The binder, a nanobody, covered a largely helical surface of hypoxic response protein 1 from Actinomycetes, where a patch of nonpolar side chains lay beside a group of charged ones. All structures here were modelled, and every effect on binding was a computational judgement of the modelled interface, not a measurement.

Target sequence: MTAPTAEKTARDLMHSGVQCVKSTETVATAAVKMRDLDVGCMPICGPDDKLIGMLTDRDIVTECVAQGKDMTMMQAGDLAHGRPAWVKSTATKDQVLALMSEHQVRRLPVIEDGKLVGMISECDLVRGLEKDDVAKFCNAVYGV

Starting nanobody: EVQLVESGGGLVQAGGSLRLSCVASGITIRNGLMAWYRQPPGNERDWVATILGRRLFYADSVKGRFTVSRDNAKNTLYLQMNSLEPEDTATYYCWDVLNNIWGQGTLVTVSS

The two are predicted to dock like this:
């Protein structure tokens, strides 16, 4: 009864083995990866697996599809934003949630020693909650 | 041969509804990147809506009135158009963005 629940970090909850898009690959490659992985965003990586940006499905739609552009002729790095939000591998659930809320994103890259080591999503955070914590969350949010 | 064939266009009064279909053959559109465009008479093609996997995107001018969907079993993309306005009058095209294949279009005329 007196022992606290062990704190989980971004590294404990993340999906490792991240598939990123090289900045020199095409936007079409990024769209195919998003489709095949069923994700709404892909990290854009430079040399040494450094995260240099994020490319979202919304970016592709607004900058390519809605403009009628040929995405086989566009590089992912050209669309990537240069200040991606990210979390340290040691970040707590609360820190990850705060950053997701601040930047209005559902997925964040996890960085360790300057390298991309994984991606963490809202679903990963919920999966880490115990049954009692889920009940408390539902009561606070939905009033039961 | 790969083809996209639109249908379901026609004449409708303002406030009415139509459902357009885009049937794909020679390719599967399951989890694909598909879009609807329209070309008003005498004007350039305008983006209307996009589906990427399960994610849906709409032009501001059609949000809340149009819905894009996909039936993977029928290999068909749909555009449900509600609360139609005369400004929606156009030839509507479906586009398989990754394969760069366009349909022939289907004419929608909205009378006032």

Residues were numbered sequentially along each chain, not by an antibody scheme. All substitutions were in the binder, and each mutant was built from and compared with the working design, the best one up to that point.

## Mutant 1

The substitutions were N to W at position 31 and G to Y at position 32 in CDR1, and W to M at position 95 in CDR3. N31 had rested against target R35, which G32 only grazed, while W95 had packed on target V65 and G68.

The mutant was predicted to bind more tightly than the starting nanobody and became the working design. The pose shifted, and Y32 settled against target M34 and R35, but neither W31 nor M95 held a steady contact. Binder Y37 lost its hydrogen bonds to the backbone of target A66 and G68, and binder R55 its salt bridge to target D38. The new tyrosine packing may have outweighed these losses, though its share was not isolated.

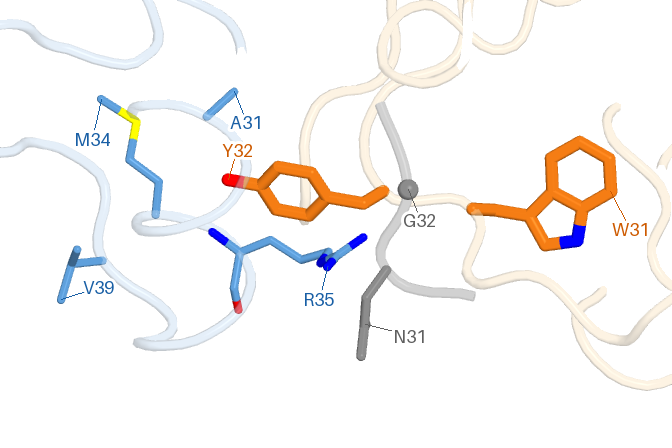
G to Y at position 32 and N to W at position 31 near target M34 and R35, with old side chains gray, new ones orange and target residues blue. Throughout, dashed lines are the polar contacts of just the one model drawn; only those that persist from model to model count as bonds in the text.

## Mutant 2

This mutant combined L to F at position 52 in CDR2 with M to W at position 95. L52 had touched target D57 and V61, whereas M95 had no steady partner.

Predicted affinity rose, and both substitutions were carried forward. F52 kept the leucine's contacts and also reached target A31, M34 and I60. W95 again lay on target V65 and G68, and binder Y37 recovered its lost hydrogen bonds. Both aromatic rings plausibly helped by covering more nonpolar surface.

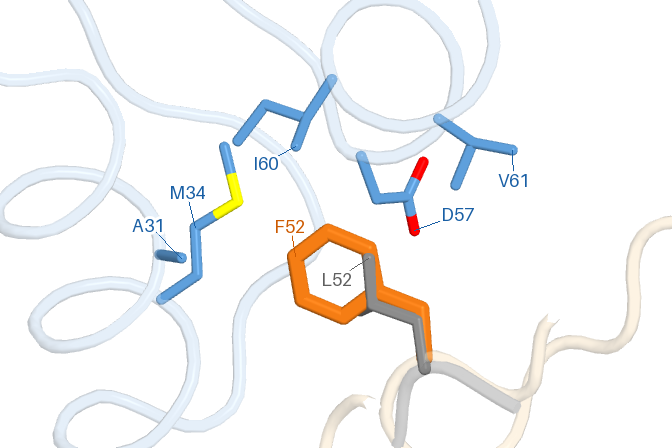
L to F at position 52, with target A31, M34, D57, I60 and V61.

## Mutant 3

The changes were R to E at position 30, Y to G at position 32, T to V at position 50 and G to R at position 53. R30 and G53 had lacked steady contacts. Y32 had packed on target R35 and hydrogen-bonded to its backbone, and T50 had touched target V61 and V65.

Against the working design, this mutant won on predicted affinity and replaced it. R53 formed salt bridges with target D38 and D57, hydrogen-bonded to the backbone of target V39 and lay along target R35. V50 met the same valines as the threonine, now with a wholly nonpolar side chain, while E30 and G32 only brushed target R35. A positive charge between the aspartates was the likeliest source of the gain, but no substitution was tested alone.

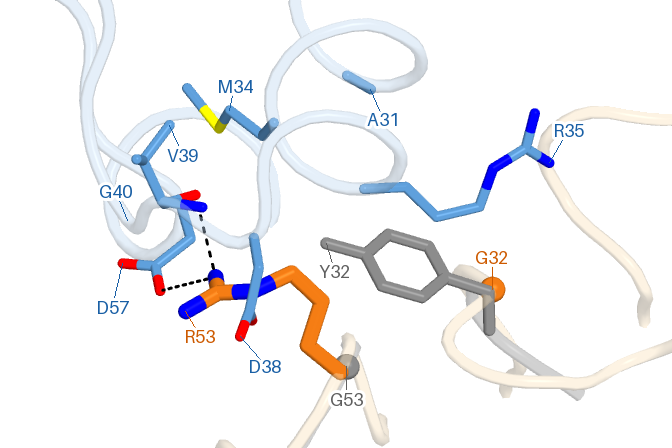
G to R at position 53 and Y to G at position 32, with target R35, D38, V39 and D57.

## Mutant 4

The substitutions were L to Y at position 33 and L to I at position 98. L33 had packed on target V65 and M71, and L98 on target V32 and M71.

The computed verdict was a severely impaired binder. Y33 lay instead against target A31 and R35, hydrogen-bonding to their backbone, and I98 retained only target V32. Neither reached target M71, so the new hydrogen bonds apparently did not repay the lost hydrophobic packing.

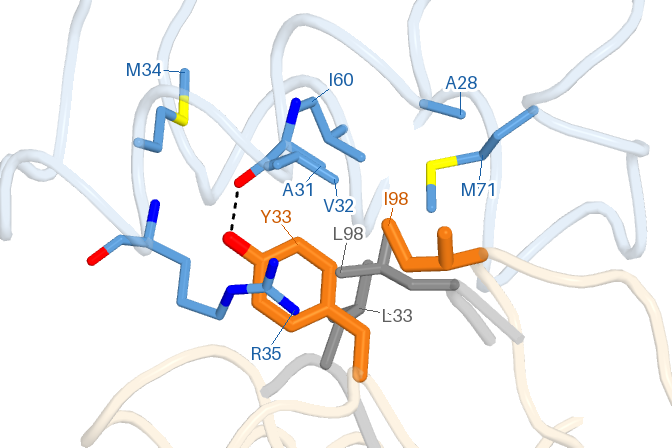
L to Y at position 33 and L to I at position 98, with target A31, V32, R35 and M71.

## Mutant 5

This mutant carried L to W at position 33, R to I at position 53 and V to Q at position 97. L33 and V97 had shared target V65 and M71, and R53 had bridged target D38 and D57.

The combination was strongly unfavorable for predicted binding. No reliable pose emerged, leaving the new contacts unknown. Isoleucine could not form salt bridges, and a bulky ring and a polar amide may have fitted the nonpolar patch poorly.

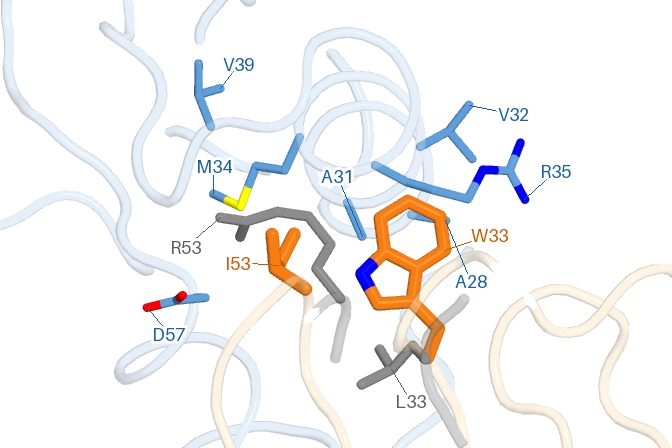
R to I at position 53 and L to W at position 33, overlaid on the earlier pose near target M34, R35 and D57.

## Mutant 6

The changes were G to I at position 32, L to S at position 33, F to W at position 57 and L to R at position 98. G32 had grazed target R35, the leucines had flanked target M71, and binder F57 had lain across target D57, R58 and V61.

The mutant was expected to bind far less tightly than the working design and could not be placed with confidence. A small polar residue and a charged one probably made poor substitutes for the leucines on a hydrophobic surface.

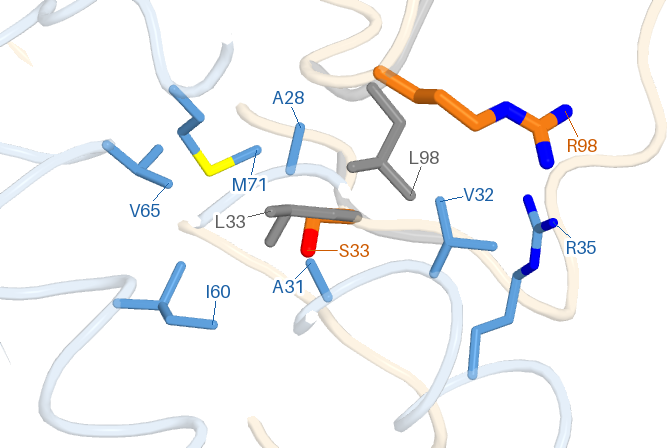
L to R at position 98 and L to S at position 33, overlaid on the earlier pose near target V32, V65 and M71.

## Mutant 7

Here the substitutions were A to S at position 35, F to S at position 52, F to I at position 57 and L to V at position 98. Binder A35 had lightly touched target V65. F52 had covered target A31, M34, R35 and D57, F57 had reached target R58 and V61, and L98 had met target V32 and M71.

Predicted affinity fell sharply, and the binding mode was unresolved. Shrinking both phenylalanines and the leucine likely removed too much packing surface.

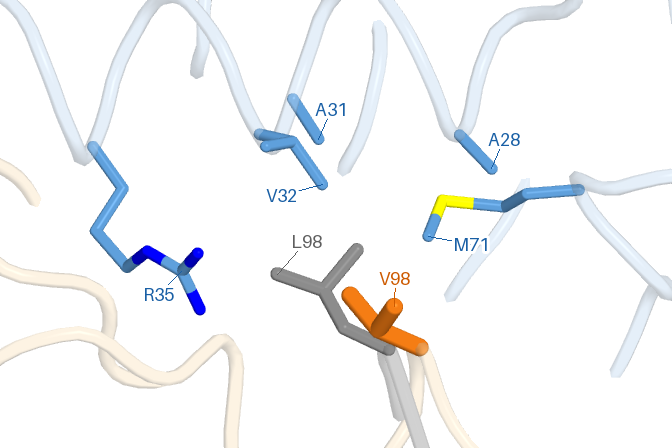
L to V at position 98, overlaid on the earlier pose near target V32 and M71.

## Mutant 8

This mutant combined G to Y at position 32, L to R at position 33 and R to I at position 53. G32 had sat at the edge of target R35, L33 on target V65 and M71, and R53 between the target aspartates.

It lost heavily to the working design on predicted affinity and gave no dependable pose. Y32 had been accommodated earlier, so suspicion fell on adding a charge at the nonpolar patch while removing one from the acidic site.

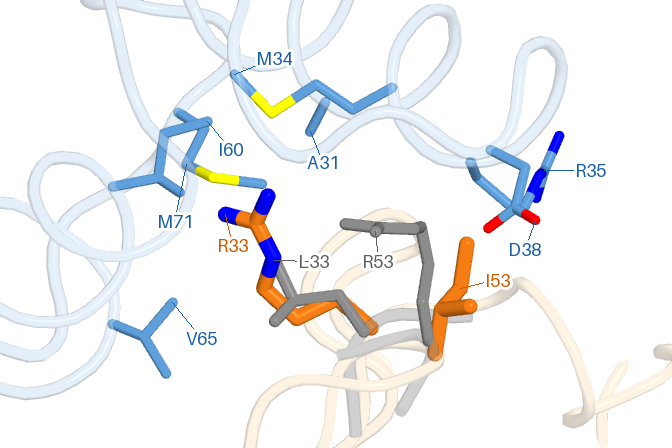
R to I at position 53 and L to R at position 33, overlaid on the earlier pose near target D38, V65 and M71.

## Mutant 9

The changes were R to Q at position 54, R to Y at position 55 and V to W at position 97. R54 had paired with target D38 and R55 with target D57, while V97 had packed on target V65 and M71.

The prediction was a much poorer binder, with no trustworthy placement. Neutral side chains could not preserve the salt bridges, and tryptophan may have crowded the valine's space.

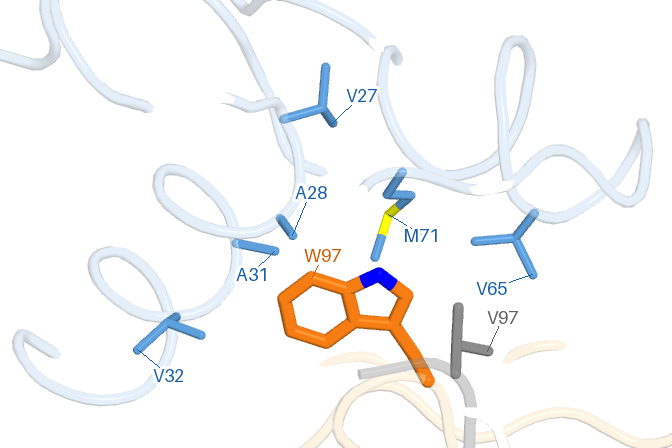
V to W at position 97, overlaid on the earlier pose near target V32, V65 and M71.

## Mutant 10

The substitutions were R to H at position 53 and R to Y at position 54. Both arginines had formed salt bridges with target D38, and R53 also with target D57.

The pair was unfavorable for predicted binding. H53 hydrogen-bonded to target D57 and Y54 packed on target D38, but neither made a salt bridge. Binder W31 gained contact with target R35 as binder F52 lost it. The decline suggested that the aspartates preferred charged partners to neutral ones.

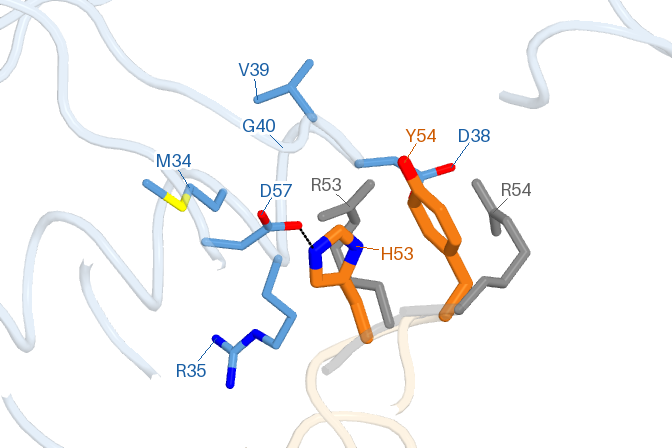
R to H at position 53 and R to Y at position 54, with target D38, V39 and D57.

## Mutant 11

This mutant carried E to R at position 30, L to F at position 33, V to T at position 50 and R to G at position 53. E30 had skimmed target R35, L33 and V50 had both touched target V65, and R53 had engaged target D38 and D57.

The modelled complex was far weaker than that of the working design, and its geometry was uncertain. R30, T50 and G53 had all occurred in designs with a defined pose, so F33 may have added a steric problem to the loss of the salt bridges.

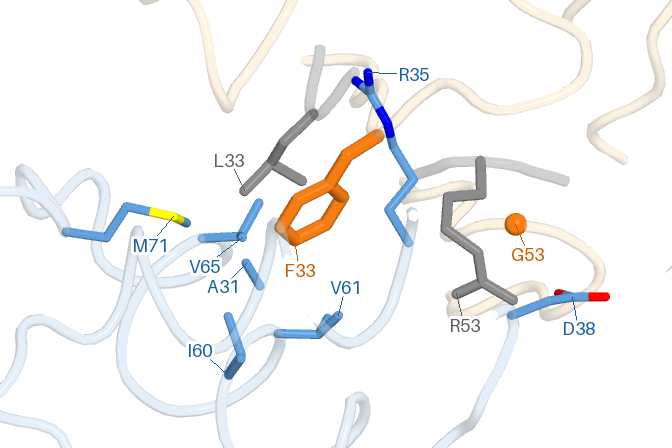
L to F at position 33 and R to G at position 53, with target D38, V65 and M71.

## Mutant 12

The changes were L to K at position 33, A to L at position 35, R to W at position 53 and W to M at position 95. L33, W95 and, marginally, binder A35 had contacted target V65, while R53 had paired with the target aspartates.

Computed affinity dropped steeply, and no convincing pose was found. M95 had been tolerated in mutant 1, which made lysine at the hydrophobic patch and uncharged tryptophan at the acidic site more likely causes, though L35 could have contributed.

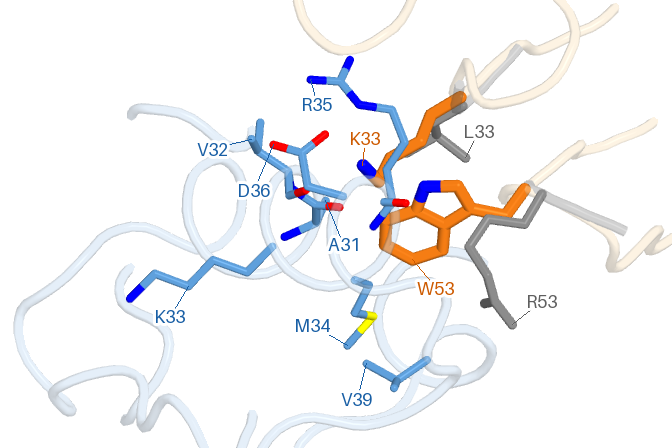
R to W at position 53 and L to K at position 33, overlaid on the earlier pose near target M34, R35 and V39.

## Mutant 13

The substitutions were R to H at position 53, R to Y at position 55, F to R at position 57 and W to L at position 95. Both arginines had formed salt bridges with target D57, binder F57 had packed on target D57, R58 and V61, and W95 on target V65 and G68.

The mutant trailed the working design by a wide margin in predicted affinity and had no reliable pose. Target D57 probably lost its charged partners, and the new R57 may have been repelled by target R58.

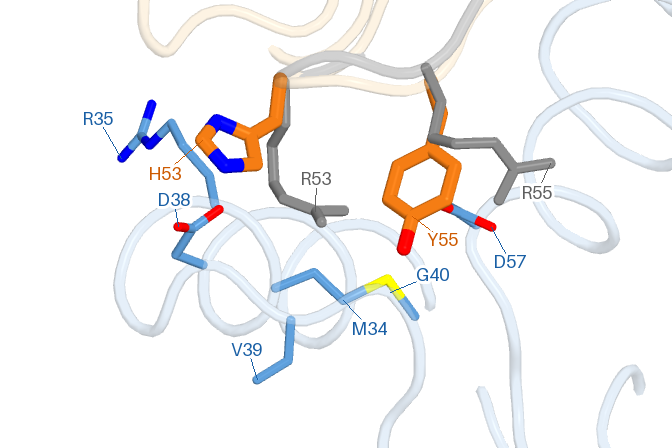
R to H at position 53 and R to Y at position 55, overlaid on the earlier pose near target D38 and D57.

## Mutant 14

This mutant combined R to G at position 54, R to K at position 55, W to Q at position 95 and L to M at position 98. R54 and R55 had paired with target D38 and D57, respectively. W95 had covered target V65 and G68, and L98 target V32 and M71.

It was predicted to be an impaired binder. K55 preserved the salt bridge, and M98 kept the leucine's contacts while adding target A31. G54 and Q95, however, made no steady contact, and binder Y37 lost its hydrogen bond to target G68. These losses probably mattered more than the conservative replacements.

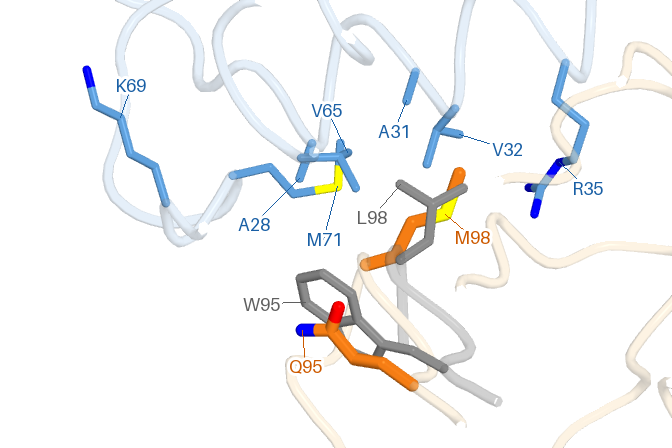
L to M at position 98 and W to Q at position 95, with target A31, V32, V65 and M71.

## Mutant 15

The changes were G to I at position 32, L to K at position 33, F to Y at position 52 and R to I at position 53. G32 had grazed target R35, L33 had packed on target V65 and M71, F52 had spanned target A31, M34, R35 and D57, and R53 had bridged the target aspartates.

The set was highly unfavorable for predicted binding, and the pose was undetermined. As in mutant 8, charged and nonpolar character had been swapped between positions 33 and 53, plausibly mismatching both sites.

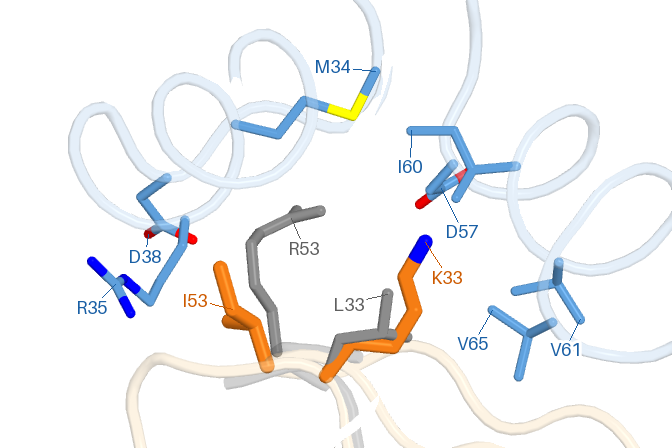
R to I at position 53 and L to K at position 33, overlaid on the earlier pose near target D38, D57 and V65.

## The final design and what the target favored

Mutant 3 was the best overall, predicted to bind far better than the starting nanobody, with a moderately confident interface. It differed from the start at E30, W31, V50, F52 and R53, although the contacts did not establish a role for E30 or W31.

Final sequence: EVQLVESGGGLVQAGGSLRLSCVASGITIEWGLMAWYRQPPGNERDWVAVIFRRRLFYADSVKGRFTVSRDNAKNTLYLQMNSLEPEDTATYYCWDVLNNIWGQGTLVTVSS

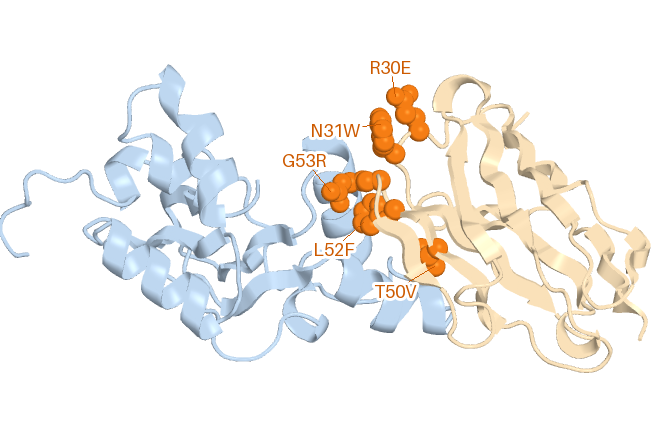
The final complex, with the target pale blue, the binder pale orange and side chains that differ from the start as orange spheres.

The predictions favored positive charge at binder positions 53 to 55, facing target D38 and D57. Arginine served at each, and lysine kept the salt bridge at position 55. On target V32, V61, V65 and M71, they favored modest aliphatic side chains, namely binder L33, V50, V97 and L98. Aromatic rings completed the interface, with binder F52 over target A31 and M34, F57 over target R58 and V61, and W95 over target V65 and G68. In the framework, Y37 hydrogen-bonded to the target backbone and W47 packed on target A66.

The predictions argued against neutralizing the CDR2 arginines, shrinking the phenylalanines, or bringing charge or extra bulk onto the nonpolar patch. Every mutant that replaced L33 was predicted to bind far worse, whether the newcomer was aromatic, polar or charged. Because substitutions always came in groups, these preferences remained inferences from recurring patterns.